Substitutions in a nanobody against a chagasin domain protein

The target is the proteinase inhibitor I42 chagasin domain-containing protein from Acetobacteraceae.

Target sequence: MKKLIVFLAIMIPNIAFADDGAITSKVNDTFNFELKSNPSTGYGWMIKKIPDNVVLFSMSYIPSKDCENGMAGCGGVERFYFKSIKAGSGKIELKYGRAFESLPKESTFKYVNVTK

Starting nanobody, numbered sequentially: QVQLQESGGGLVQAGSSLRLACAATGSILRILEMGWYRQAPGKQRGMVAIISSGGSTNYADSVKGRFTISRDNAKNTVYLQMNSLKPEDTATYYCHALVLTRSGGGIVPDNYWGQGTQVTVSS

Predicted complex (target, then binder):
């Protein structure tokens, strides 16, 4: 079955934002999101860019249940905690790699809409 | 999806050699790491050897000097050459890959495992 992809008609003609999965928040509220990760080998999420309407204040790694007994080669999630400080729309850009290697080309974005 | 296909296990006498192979197939954006882990009955799964996309390797102390990991980038295949095998090397050997895939609007790193291949070393 082919799904029809719907773009928001109110977007700037040269820029289209997918509304699915956008995080909504109010000024002074906090939000978080998780991304799959396997940090046992030095790989992790690096934040490349944060829009000026939010601030990162904490991050944590949560291993999957498969890791509870020290089993090697398992993974989990990285959770990122943000505070919304100004109304507006923006996107958080993240890359997955190791800190001692060249920055990878691929990115994931988390879109954030902050209301008063 | 990503699949790992292992081959090369078996029953051998102590002092013998075996070569394991593991091929990764499917929707792969980038293989970040491949390697071999092993699990003996009643034990936890442990790292044997890993090789990164850049070619750097890491080995468990118990196999250093006897085992060699290598990869063929064109075939998305990793090999484990196991020399001077000991009864203590008896285990199920699992291929592992850390693979970056594209899903929806983003990239997703995830772990993939083979079904395992048995290596048995008799004294």

All structures and binding effects described here, however plausible, are computed rather than measured.

1. I107Y and P109V alter the binder's CDR3. I107 touches target W45, E106 and S107 and forms a backbone hydrogen bond with target T108, while P109 rests against target W45 and Y96. With these substitutions, the binder is predicted to grip the target worse. No reliable pose emerges, and neither change can be singled out.

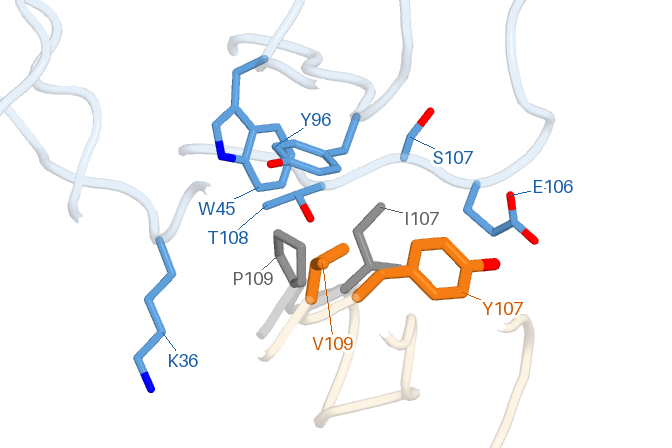
I107Y and P109V overlaid on the baseline pose near target W45, Y96 and E106, with old side chains gray, new ones orange and target residues blue. Throughout, dashed lines are the polar contacts of just the one model drawn; the description keeps to bonds found in a majority of the models.

2. I107R alone replaces the isoleucine beside target W45, E106 and S107. In the model, it probably impairs binding. Its contacts are uncertain, but a long, charged side chain may suit the tryptophan's surface poorly, despite the nearby glutamate.

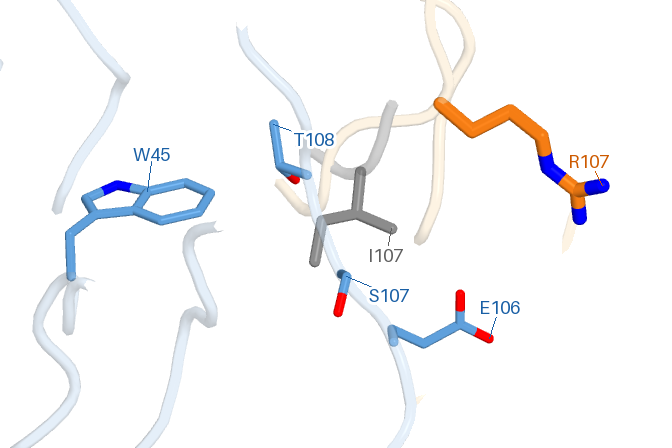
I107R beside target W45, E106, S107 and T108.

3. L98Y changes a CDR3 leucine lying against target N38 and Y43, and I107M changes the contact with target W45, E106 and S107. With both, the predicted association seems to deteriorate. The binder cannot be placed with confidence; compact aliphatic residues may fit these sites better.

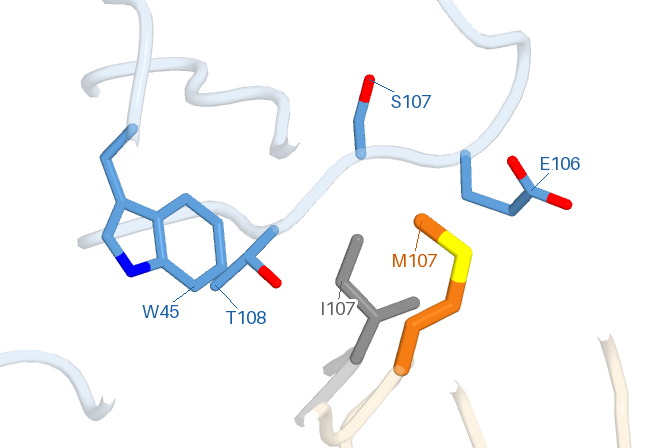
I107M overlaid on the baseline pose near target W45 and E106.

4. R102K, in CDR3, replaces a residue that grazes target E106, while I107H and P109R replace the residues against target W45. Swapped into the baseline, these changes impair predicted binding. The pose is unresolved, though polar groups plausibly make poor partners for this aromatic patch.

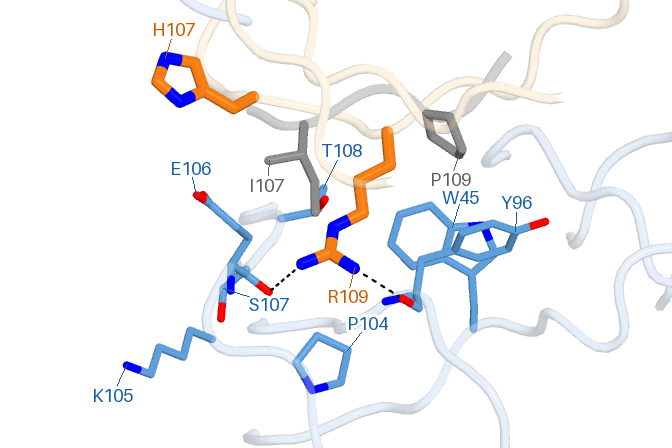
P109R and I107H near target W45, Y96 and E106.

5. S52P replaces a CDR2 serine that only brushes target R98. With S52P, the binder is predicted to grip the target far better, and this variant becomes the baseline. P52 sits against target R98. That contact, or a stiffer loop, may help in this background, although the contacts alone hardly explain so large a gain.

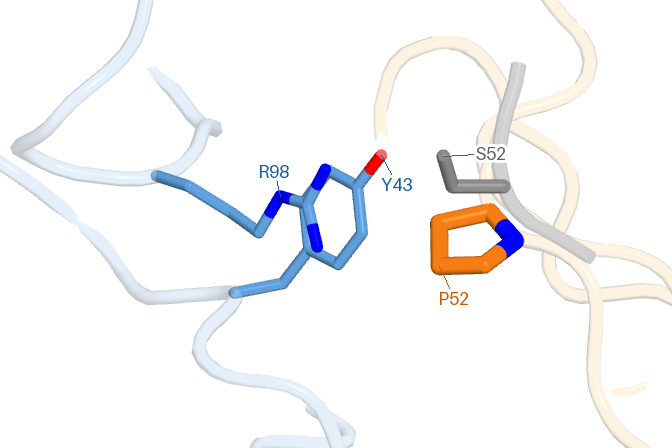
S52P beside target Y43 and R98.

6. L98D and G106Y change the CDR3 leucine at target Y43 and a glycine that skims target T108. The model suggests they probably impair binding severely. It yields no dependable pose. Burying a charge or losing glycine's flexibility could each be costly.

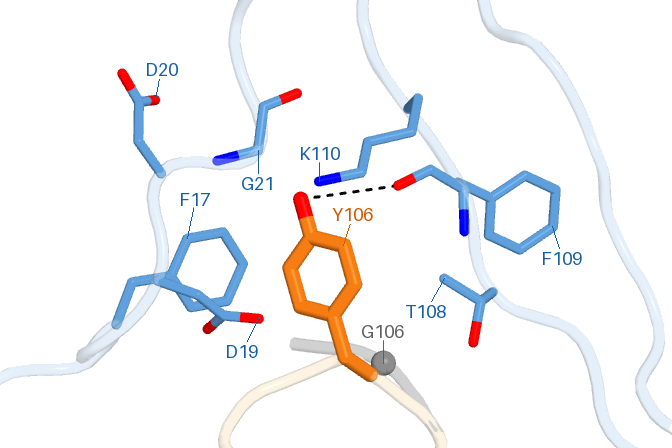
G106Y near target T108, F109 and K110.

7. G106D replaces the same glycine near target T108, and D110G removes the CDR3 aspartate that forms a salt bridge with target K36. With this pair, the modelled association seems to deteriorate sharply. The new contacts are unknown, but glycine cannot keep the salt bridge, a likely contributor.

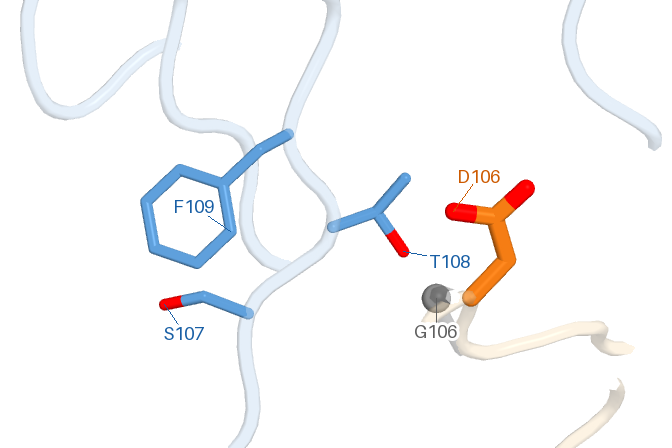
G106D near target S107, T108 and F109.

8. E33Q in CDR1 and I50L in CDR2 change residues touching target T41, to which E33 also hydrogen-bonds. Introduced into the baseline, they boost predicted binding and are carried forward. Both keep their contacts, and Q33 adds a hydrogen bond to target S40, although some CDR3 packing is lost, including that of I107 with target W45. An amide, which both donates and accepts hydrogen bonds, may suit this polar loop, but its effect is not isolated.

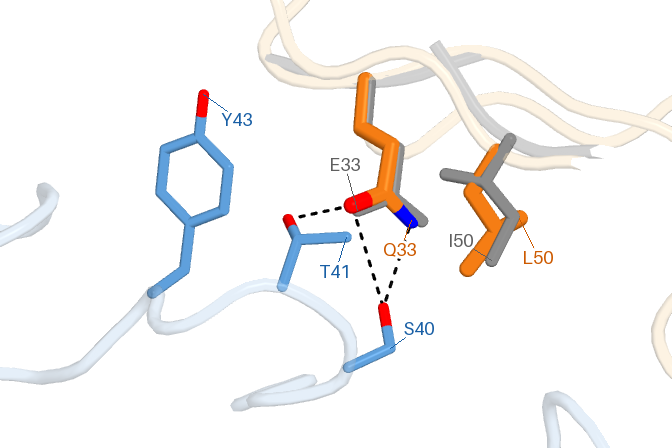
E33Q and I50L beside target S40, T41 and Y43.

9. P109V alters the proline on target W45 and Y96, and D110E lengthens the acid paired with target K36. With these substitutions, the binder is expected to grip the target far worse. No convincing pose is found, suggesting that this segment needs a particular shape as well as nonpolar surface and charge.

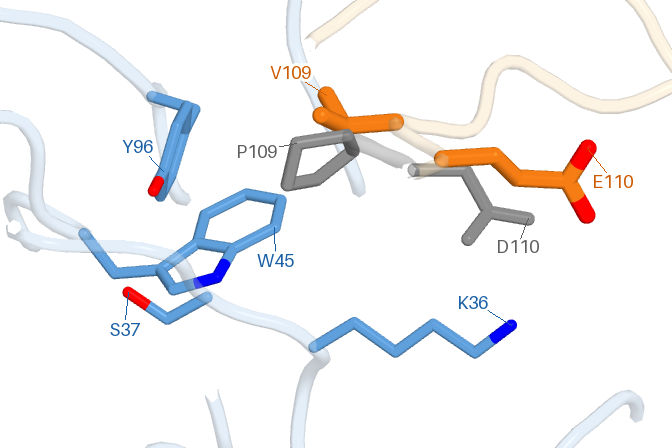
P109V and D110E overlaid on the baseline pose near target K36, W45 and Y96.

10. R30Y and L32F in CDR1 accompany N111D in CDR3. R30 forms a salt bridge with target E106, L32 touches target Y43 and Y96, and N111 hydrogen-bonds to target N38. Together they probably improve binding in the model, and all are retained. Y30 trades the salt bridge for contact with target P104, F32 additionally reaches target G97 and P104, and D111 keeps the hydrogen bond. Aromatic packing against proline may outweigh the losses, which include the bond from Q33 to target S40 and the packing of P52 against target R98.

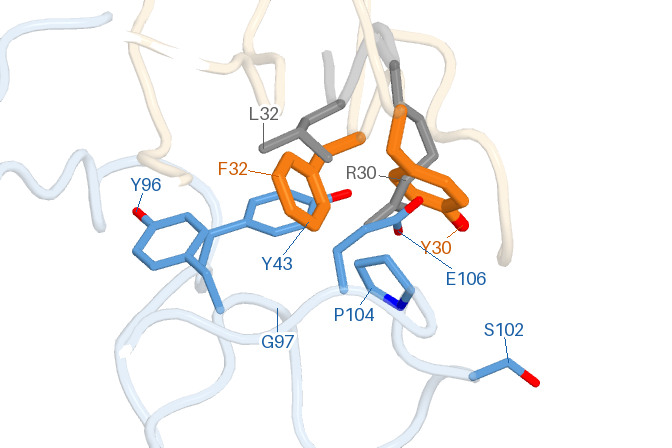
L32F and R30Y near target Y43, Y96, G97 and P104.

11. F32L shrinks the residue spanning target Y43 and P104, G54R replaces a CDR2 glycine at the edge of target R98 and E101, and P109Y enlarges the residue on target W45 and Y96. With these changes, the computed association seems to deteriorate greatly. The binder's placement is uncertain, as in the earlier variants lacking P109, though none changes that proline alone.

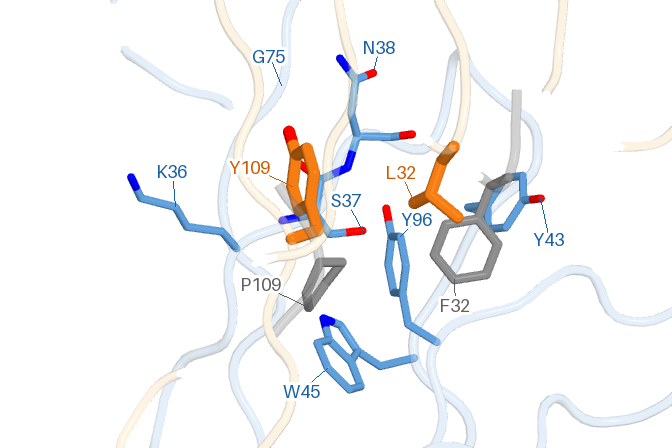
P109Y and F32L near target Y43, W45 and Y96.

12. L50S replaces the leucine against target T41, and I107L reshapes the side chain on target E106. Swapped into the baseline, they strongly impair predicted binding. L107 keeps the isoleucine's contacts, but S50 has no stable partner and Q33 loses its hydrogen bond to target T41. Despite new contacts elsewhere in CDR2, nonpolar bulk at binder position 50 may be needed to support its neighbours.

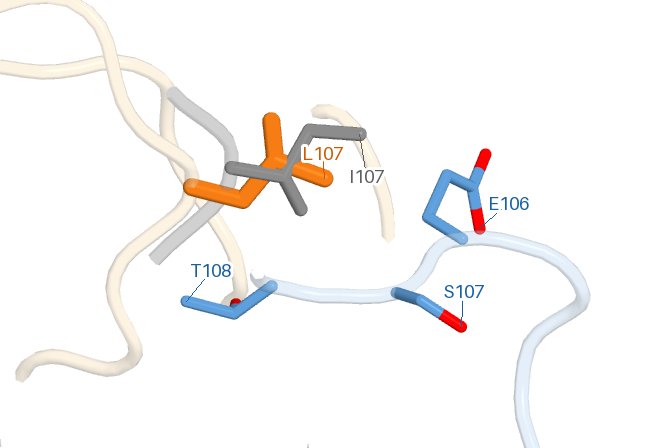
I107L beside target E106, S107 and T108.

13. L50F, L100V and D111Y change residues that respectively touch target T41, touch target P104 and hydrogen-bond to target N38. With them, the binder is predicted to grip the target far worse. It adopts a different pose, with F50 on target I47, V100 grazing target P39, and Y111 against target M59, S60 and Y61 and hydrogen-bonded to target E78. The larger rings may not fit the original site.

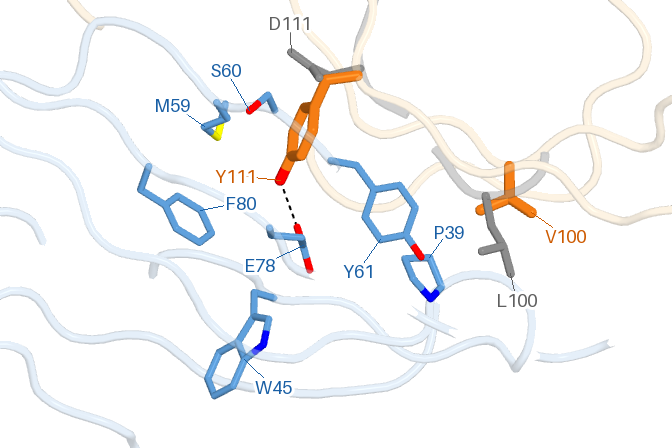
D111Y and L100V near target P39, Y61 and E78, with the old binder overlaid on the new pose.

14. P52S restores serine where proline now only brushes target Y43, R98 and E101, and V108T changes a CDR3 valine that grazes target T108. The pair probably improves binding, according to the model, and joins the baseline. S52 hydrogen-bonds to target E101, while binder T108 scarcely reaches target K36. The new bond, absent from the starting design, may explain the gain and suggests that the preference at position 52 depends on surrounding substitutions. V108T could also contribute.

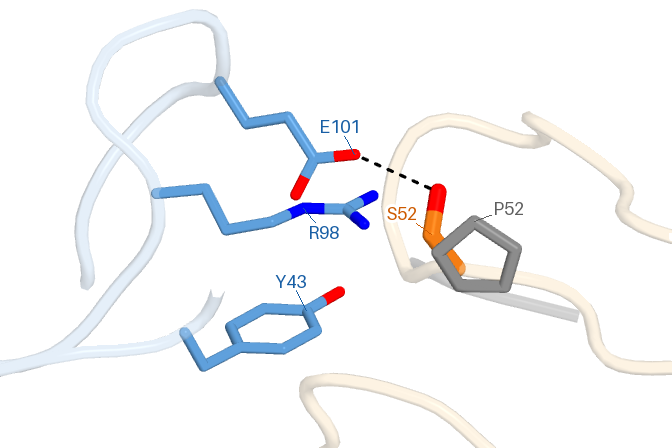
P52S beside target Y43, R98 and E101.

15. F32T removes the ring touching target Y43, Y96, G97 and P104, and S52R replaces the serine bonded to target E101. With both, the predicted association seems to deteriorate sharply. T32 contacts only target Y43, and R52 lies against target Y43 and R98 without the hydrogen bond. Lost packing and repulsion between the arginines are plausible causes.

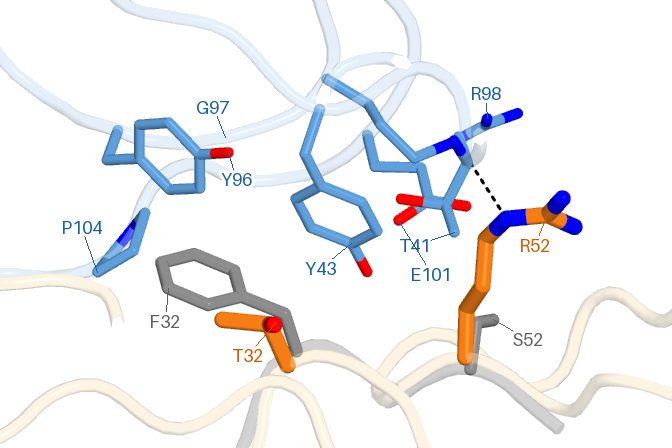
F32T and S52R near target Y43, Y96, R98 and E101.

16. S52N changes the partner of target E101, and I107L the residue on target E106. Placed in the baseline, they impair predicted binding. Both positions keep their hydrogen bonds, and L107 adds contact with target S107, while binder L29 loses target E106. These small shifts do not clearly explain the result.

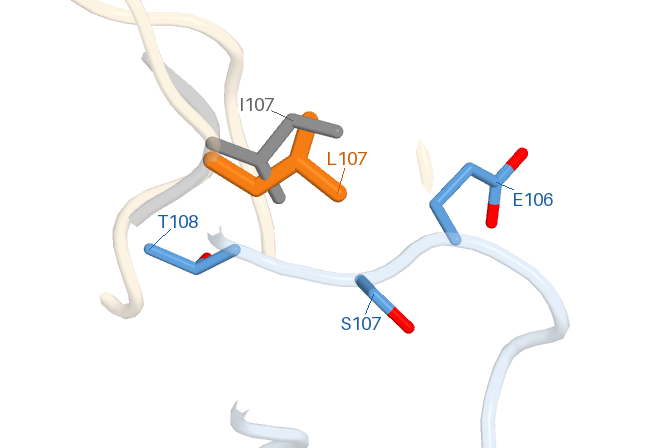
I107L near target E106, S107 and T108.

17. L29E replaces the CDR1 leucine on target E106, and F32G removes the side chain spanning target Y43 and P104. They probably impair modelled binding. E29 makes no lasting contact, G32 keeps only its backbone hydrogen bond to target Y43, and binder Y30 and Q33 also lose contacts. Repulsion between glutamates and the missing ring may both loosen CDR1.

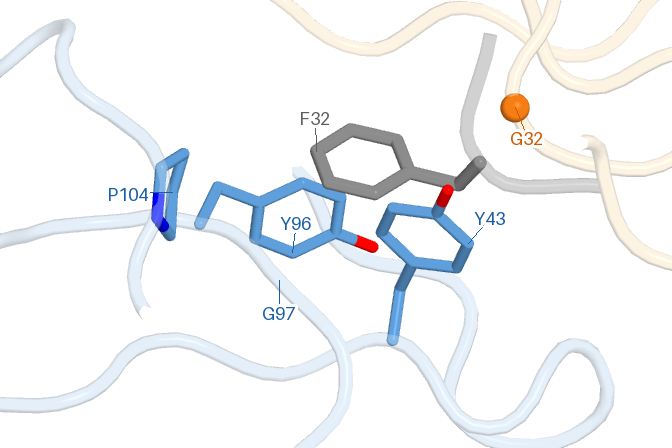
F32G beside target Y43, Y96, G97 and P104.

The best design is variant 14, which is predicted to bind far better than the start and has a confidently modelled interface. It carries R30Y, L32F, E33Q, I50L, V108T and N111D.

Final sequence: QVQLQESGGGLVQAGSSLRLACAATGSILYIFQMGWYRQAPGKQRGMVALISSGGSTNYADSVKGRFTISRDNAKNTVYLQMNSLKPEDTATYYCHALVLTRSGGGITPDDYWGQGTQVTVSS

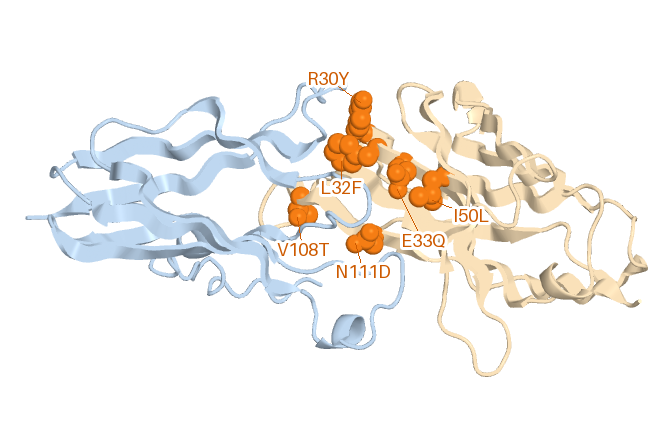
The final complex, with the target pale blue, the binder pale orange and side chains that differ from the start as orange spheres.

The predictions favor a binder that covers the target's aromatic residues and P104 with nonpolar side chains and pairs the polar groups around them. In CDR1, this means leucine at 29 against target E106, aromatic rings at 30 and 32 against target P104, with the latter also covering target Y43 and Y96, and glutamine at 33 for target T41. In CDR2, they favor an aliphatic residue at 50 and, in the final background, serine at 52 for target E101.

In CDR3, the favored design keeps L98 and L100, I107 with its backbone bond to target T108, P109 on target W45 and Y96, D110 paired with target K36, and a small polar residue at 111 for target N38. Framework Y37, Q44, R45 and W113 meet the target loop from N69 to G73, but were never varied.

The predictions disfavor replacing binder I107, P109 or D110, shrinking F32, placing arginine at 52 beside target R98, and putting acids at 29 or 98. Most of these preferences come from combined substitutions, so the contribution of each position remains an inference.